# Side-chain changes in a minibinder against a Helicobacter competence protein

The target is a competence protein from Helicobacter, possibly a single domain of it: MKFRLAHAPYIANKIALDLSTCGFVSILHGLESIAKVAEQYISQDIQEEARIEEKARDLLEENLDEIEFMQADEHQLFWRIKKKLAENENFILNFEDRYNNLAHKILNELFEEDLIDSATSETRIVNVIFKAINGYSKIYSEIEDIVQERIANYKRKIIFGSEEYELIFDKLYQEELKKKGFL

The starting design is a 91-residue minibinder: SLADVLVNNIGGMNIPQLQAVINYLNALITPLDVADIMAEYFYQKAKARGDKKKAKKLEKKMKVLRKQLKKLKKKLAKVRKELAKKEKEAQ

Predicted complex (target, then binder):
Amino acid sequence: MKFRLAHAPYIANKIALDLSTCGFVSILHGLESIAKVAEQYISQDIQEEARIEEKARDLLEENLDEIEFMQADEHQLFWRIKKKLAENENFILNFEDRYNNLAHKILNELFEEDLIDSATSETRIVNVIFKAINGYSKIYSEIEDIVQERIANYKRKIIFGSEEYELIFDKLYQEELKKKGFL
Amino acid sequence: SLADVLVNNIGGMNIPQLQAVINYLNALITPLDVADIMAEYFYQKAKARGDKKKAKKLEKKMKVLRKQLKKLKKKLAKVRKELAKKEKEAQ
């Protein structure tokens, strides 16, 4: 499931919380430091995929006349171009492998910065981080739908895309995450 | 070719120069990758409808493109190896 940049702080906070509550990791410098490291790596992963997708879209657009003349499937060609660009740049597209790799990167940085300590295996700690990332990937769309419906049921119309809408959305989104145990 | 000249002289290049060569090689590779992707797509369509003449033409086009791509990607790998060497020496 594909993340947006706005998801990164929530996933990072979930990682920090899960590491603090798992029972086998000691937190050396507070949860905020862990969340900051996790957010940095998650944001970089999201931005790298976005950069690859933008390049694939640009290349597709450069060939639109030929694609239309030949009656080719634009969606299939976009995916083929994206896949080739990802291969050329060594970007993992498979979400399970991608999130496992991301969890390892985060854990390595947490140890390098001396933010955590543990006597247990790295695999066990990586799994805590992976489950936080993967768990969020399965639920965020449902949460967004619930929040959008809650806003739509307000007695007063809140204009989509307005500053007021975004403030209310963020508040309700956090409330729903808390109900699901992700905050 | 300019690609051959640049790659034959990478030993004397610094990190920014090596990155510029990588960028240049990628600019040559990307249009060929797109052309190969499109050729393969239409090759499979031609095969599915039994158009053997068009399928054979597209197969020949893909062979030419993939030969060119192989040469350029080999050069790119060589430059990336030299860049990694220079980055390790700078540590």

All structures and binding outcomes here are computed, and none has been checked by experiment.

1. The first candidate changes Asp33 to Ala in the binder's second helix, and computed binding goes down sharply. The aspartate lies against the target's Lys84 and forms a hydrogen bond with its Asn88. With alanine, the binder has no reliably predicted position on the target. A methyl group can neither accept that hydrogen bond nor complement the lysine's positive charge, which probably accounts for the loss.

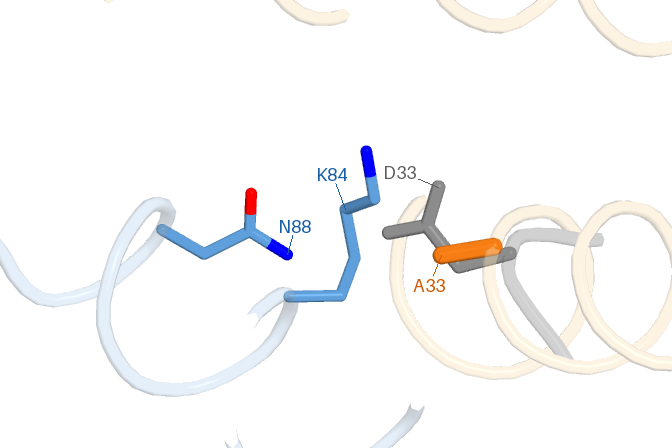
Asp33 to Ala beside the target's Lys84 and Asn88, with the old side chain in gray, the new one in orange and target residues in blue. Dashes in these pictures mark polar contacts in a single prediction; the discussion ignores those that don't recur across predictions.

2. Val34 to Ser, one position along, is predicted to be very harmful. Valine makes a hydrophobic contact with the target's Leu59, whereas the serine version has no dependable bound structure. A small, polar side chain is likely a poor partner for the leucine, and Val34 stays.

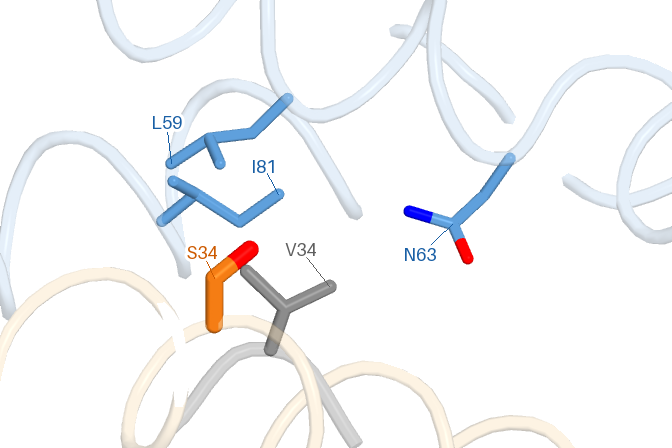
Val34 to Ser, with the target's Leu59, Asn63 and Ile81.

3. With Met38 to His, also in the second helix, computed binding goes down. Methionine rests against Glu66 and Ile67 of the target, but histidine leaves the binder's placement uncertain. A rigid, polar ring may be unable to follow a surface that suits a flexible, nonpolar chain. The starting sequence remains the best design so far.

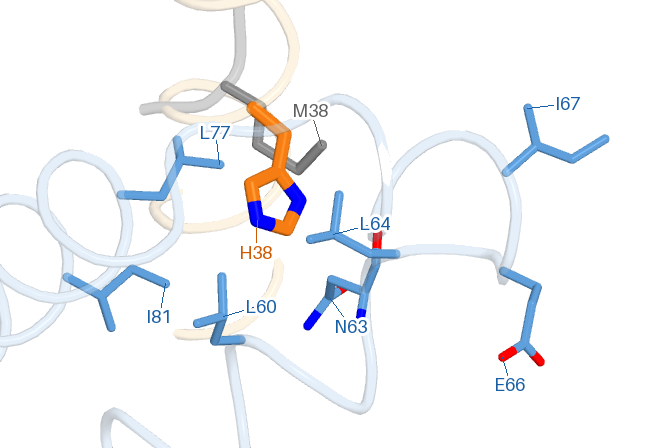
Met38 to His among the target's Asn63, Glu66, Ile67 and Leu77.

4. In the binder's third helix, Lys73 to Ser is predicted to be harmless, though no better. The lysine sits near another positive charge, the target's Lys84, while serine makes no lasting contact with the target. Separating like charges might be expected to help, so the result suggests that this pairing costs little. The change is not kept.

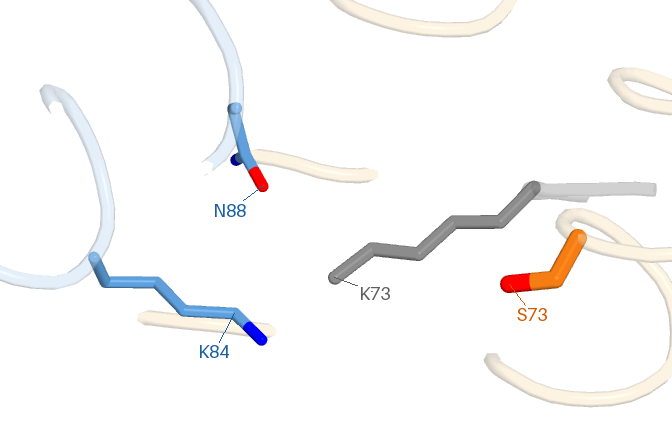
Lys73 to Ser, with the target's Lys84 and Asn88.

5. Lys54 to Leu, also in the third helix, is predicted to be helpful. Neither side chain is in steady contact with the target, although elsewhere the binder's Tyr41 now leans on the target's Asp73. The contacts do not really explain the gain, which may come indirectly from the way the binder's helices settle together. This candidate becomes the best design so far.

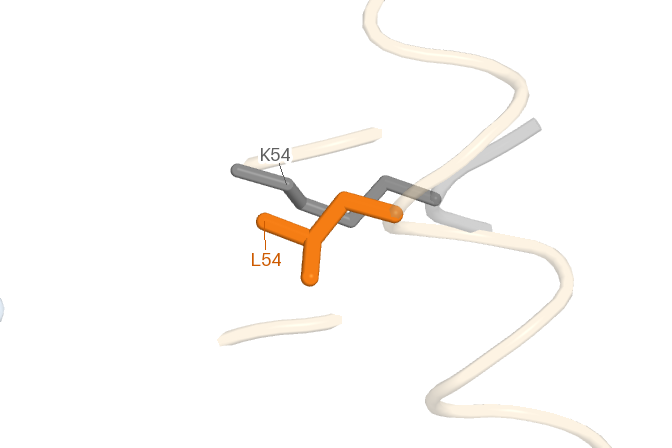
Lys54 to Leu, with no target residue close enough to be drawn.

6. On top of Leu54, the next candidate changes Lys73 to Leu, and computed binding goes down. In this background the lysine, still near the target's Lys84, also donates a hydrogen bond to the target's Asn88, a residue that leucine only grazes. Losing that bond may matter, but since serine is tolerated here, a bulky hydrophobic group in polar surroundings could also be the problem. Lys73 stays.

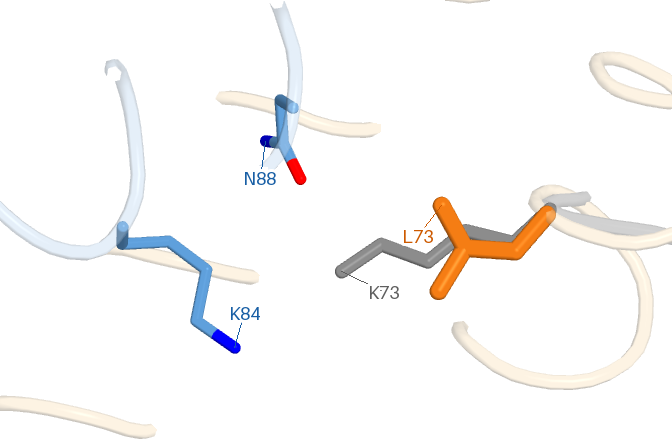
Lys73 to Leu beside the target's Lys84 and Asn88.

7. Met38 to Gln is predicted to be strongly harmful. In the best design so far, the methionine lies along the target's Asn63 and Glu66; with glutamine, no trustworthy arrangement of the complex emerges. Glutamine has much the same length and flexibility as methionine, so this result and the histidine one together point to a need for nonpolar character, even beside polar target residues.

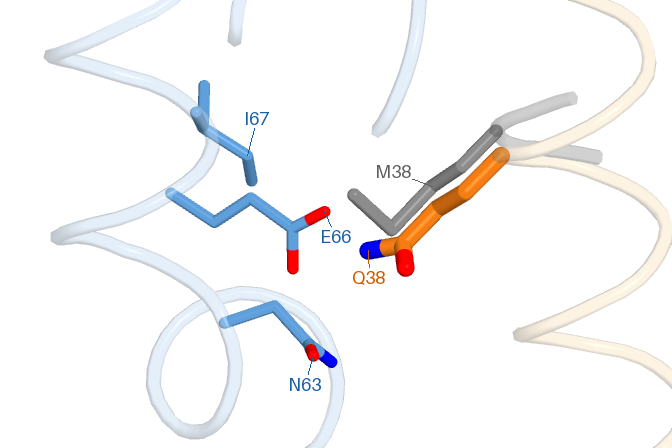
Met38 to Gln, with the target's Asn63, Glu66 and Ile67.

8. Changing Ile37 to Lys in the second helix sends computed binding far down. Isoleucine nestles against the target's Arg80, Ile81 and Lys84, and the lysine version cannot be placed with any certainty. The change probably does double damage, removing a hydrophobic partner for Ile81 and bringing a positive charge between two others. Ile37 is retained.

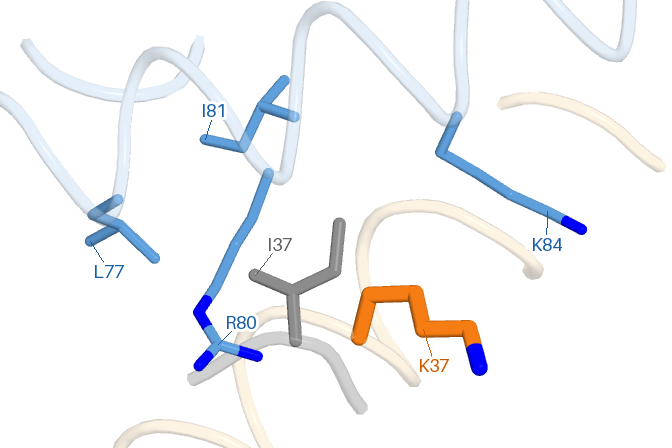
Ile37 to Lys, with the target's Leu77, Arg80, Ile81 and Lys84.

9. Asn26 to Ile, earlier in the second helix, makes computed binding go up. Asparagine has no persistent contact with the target, while isoleucine brushes its Lys55, Asn88 and Glu89. Such light contacts are only a partial explanation, and isoleucine may also help by suiting a helix better than asparagine does. The best design so far now carries Ile26 and Leu54.

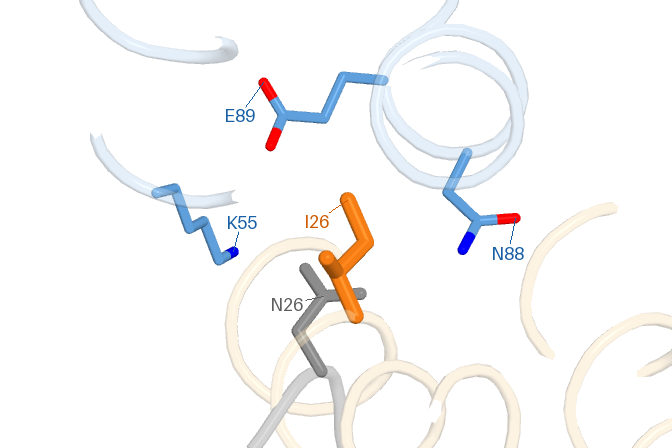
Asn26 to Ile near the target's Lys55, Asn88 and Glu89.

10. At the same position, Ile26 to Lys is predicted to be harmful. In place of isoleucine's glancing contacts, lysine presses against the target's Glu89 and forms a salt bridge with it, and the binder's Tyr41 gains a contact with the target's Arg80. These apparent gains do not explain the decline. An exposed salt bridge is often worth little because water competes for both charges, and that may apply here. Ile26 stays.

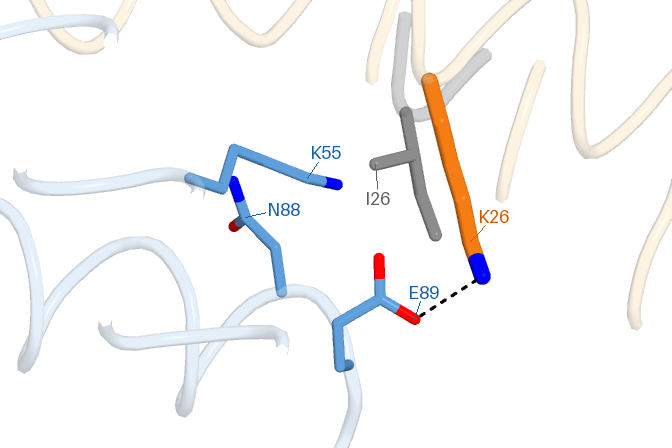
Ile26 to Lys, with the target's Lys55, Asn88 and Glu89.

11. Farther along the second helix, Lys45 to Ile leaves computed binding about level. Lysine just reaches the target's Gln71, whereas isoleucine settles onto its Met70 and Ala72. The binder's Tyr41 and Phe42 also pick up the target's Arg80 and Ile67, respectively, and the binder's Arg49 gains a hydrogen bond to the backbone of Met70. The added contacts bring no predicted benefit, and the change is set aside.

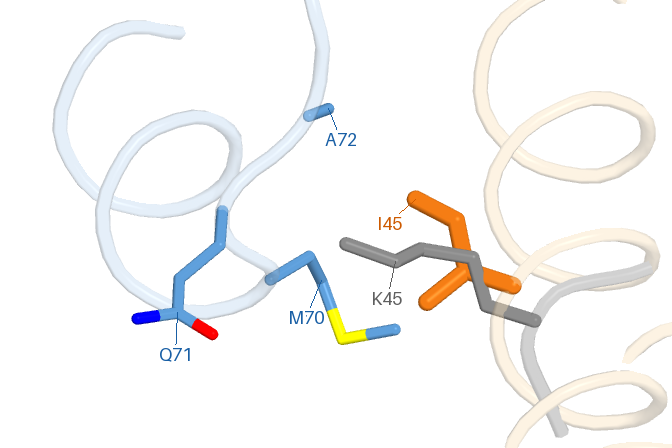
Lys45 to Ile beside the target's Met70, Gln71 and Ala72.

12. Phe42 to Tyr, in the same helix, is predicted to be harmless, with no gain. Phenylalanine touches the target's Glu66, Met70 and Ala72, where a helix gives way to a loop. Tyrosine keeps Glu66 and Met70 but loses Ala72, suggesting that the alanine contact is dispensable. The best design so far keeps its phenylalanine.

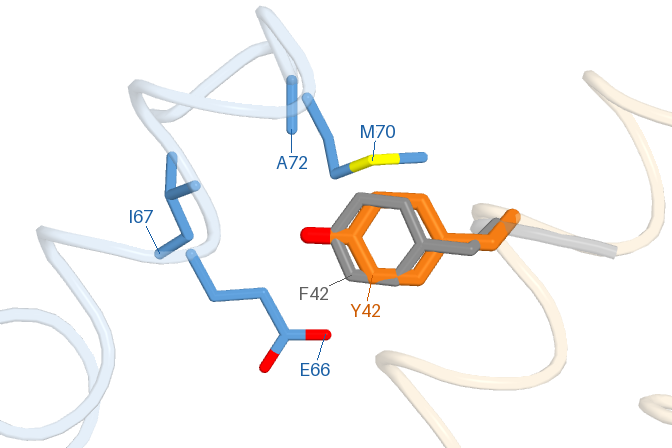
Phe42 to Tyr, with the target's Glu66, Ile67, Met70 and Ala72.

13. When the change is Phe42 to Arg, computed binding goes up. Arginine gives up the ring's contacts with the target's Glu66 and Ala72 and holds on to Met70, which the binder's Met38 and Tyr41 now touch as well. The gain may come from this closer gathering around the target's methionine. Arginine's charge could also suit the nearby Glu66, but no salt bridge is seen. Arg42 joins Ile26 and Leu54 in the best design so far.

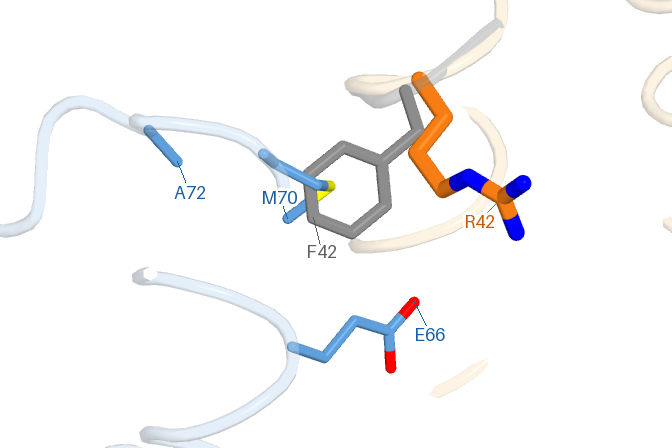
Phe42 to Arg, with the target's Glu66, Met70 and Ala72.

14. Ile37 to Val is predicted to make little difference. At this stage isoleucine contacts the target's Arg80 and Ile81, while valine contacts its Arg80 and Lys84. Valine is a carbon shorter but still branched and hydrophobic, which appears to be enough for this spot. It offers no advantage and is not carried forward.

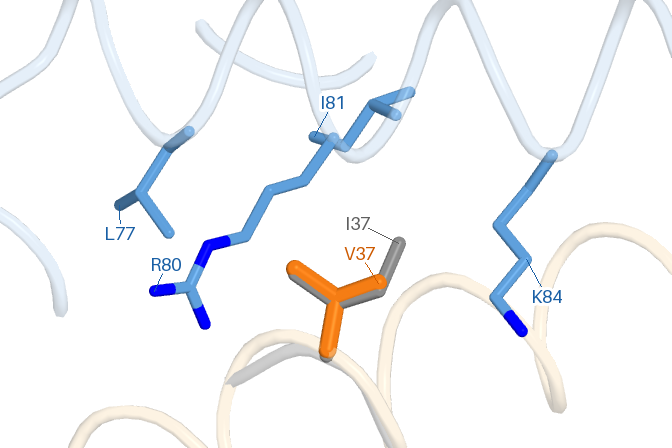
Ile37 to Val among the target's Leu77, Arg80, Ile81 and Lys84.

15. Back in the third helix, Lys73 to Thr leaves computed binding essentially unchanged. Threonine removes the positive charge near the target's Lys84 and forms no stable contact of its own. As with serine, a small polar residue seems acceptable here without adding anything, so the lysine remains.

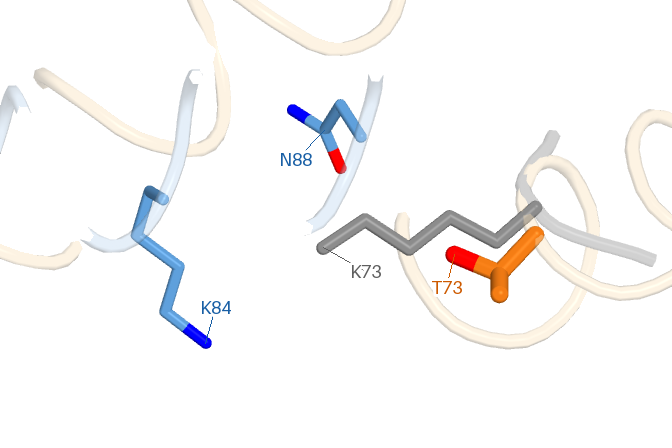
Lys73 to Thr near the target's Lys84 and Asn88.

16. Ile37 to Glu is predicted to be harmful. Glutamate forms a salt bridge with the target's Arg80 and lies against its Lys84, but loses isoleucine's contact with Ile81. The binder's Met38 gains the target's Asn63, while the target's Met70 loses both its contact with the binder's Tyr41 and its backbone hydrogen bond with the binder's Lys45. The drop is milder than with lysine at this position, as the basic neighbors would suggest, yet a matching charge apparently cannot replace hydrophobic packing. Ile37 stays.

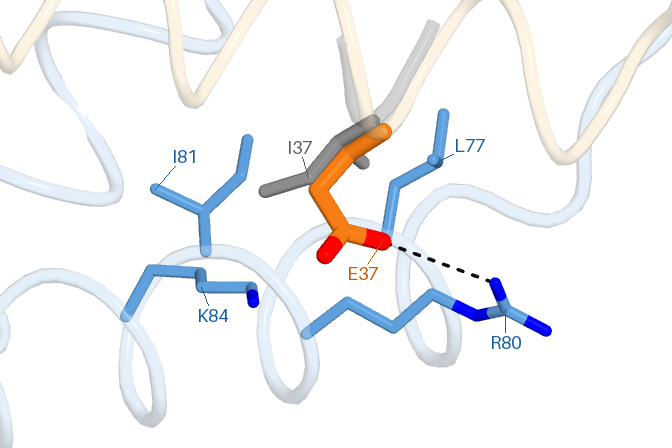
Ile37 to Glu, with the target's Leu77, Arg80, Ile81 and Lys84.

17. Changing the binder's own Arg80 to Lys, in the third helix, keeps computed binding about where it is. Both side chains donate a hydrogen bond to the backbone of the target's Asn88. Lysine also touches and hydrogen-bonds to the target's Asn90, and the binder's Ile26 and Leu76 come to rest against Asn88. Either long, basic residue seems to serve, and the change is not adopted.

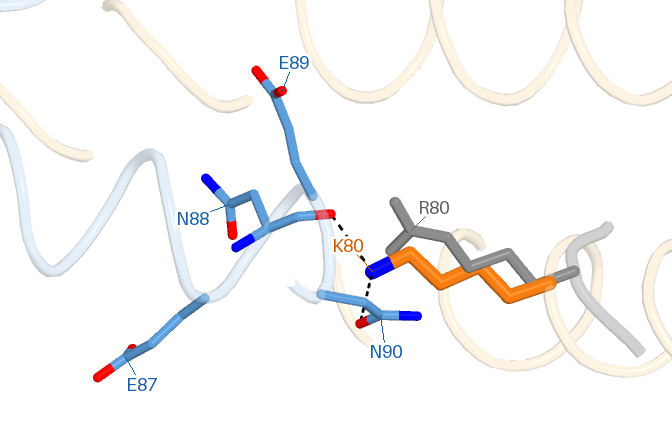
The binder's Arg80 to Lys, with the target's Glu87, Asn88, Glu89 and Asn90.

The best design overall is candidate 13, which combines Asn26 to Ile, Phe42 to Arg and Lys54 to Leu. Its computed binding is far above that of the starting design, and its interface is predicted with confidence.

Its sequence is: SLADVLVNNIGGMNIPQLQAVINYLIALITPLDVADIMAEYRYQKAKARGDKKLAKKLEKKMKVLRKQLKKLKKKLAKVRKELAKKEKEAQ

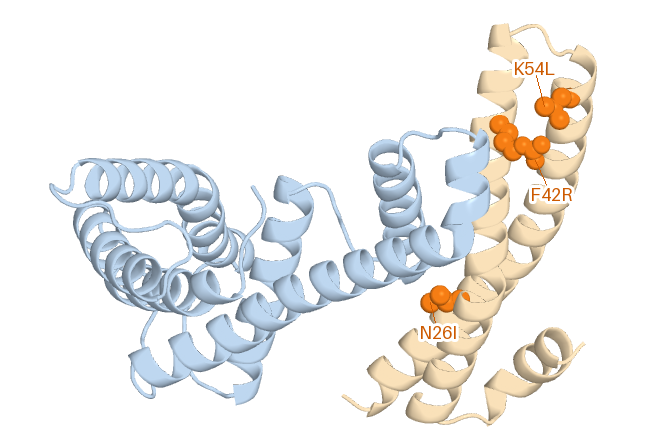
The whole final complex, with the target in pale blue, the binder in pale orange and the side chains that differ from the start as orange spheres.

The predictions favor a binder whose second helix lays a largely hydrophobic stripe along this target. On that helix, Thr30 and Val34 meet the target's Leu59, Ile37 meets its Arg80 and Ile81, and Met38 reaches its Glu66, Ile67, Met70 and Leu77. Among the residues tried, branched nonpolar side chains do best at positions 34 and 37, and methionine does best at 38. Beside the stripe, position 33 favors an aspartate that can lie against the target's Lys84 and hydrogen-bond to its Asn88.

Farther along, the binder's Tyr41, Arg42 and Lys45 gather around the target's Met70 and the loop after it, with Tyr41 and Lys45 hydrogen-bonding to the target's backbone. Arginine is preferred to the aromatic rings tried at 42, while Thr30 and Tyr41 are never varied, so their requirements are untested. Outside this core, the predictions favor isoleucine at binder position 26 and leucine at 54. They accept lysine or isoleucine at 45, lysine or a small polar residue at 73, and either arginine or lysine at 80.

The changes to avoid, by these predictions, are polar or charged residues at binder positions 34, 37 and 38, alanine at 33, lysine at 26 and leucine at 73. A new salt bridge is no guarantee of progress: at both 26 and 37, computed binding is better with isoleucine than with the charged residue that forms one.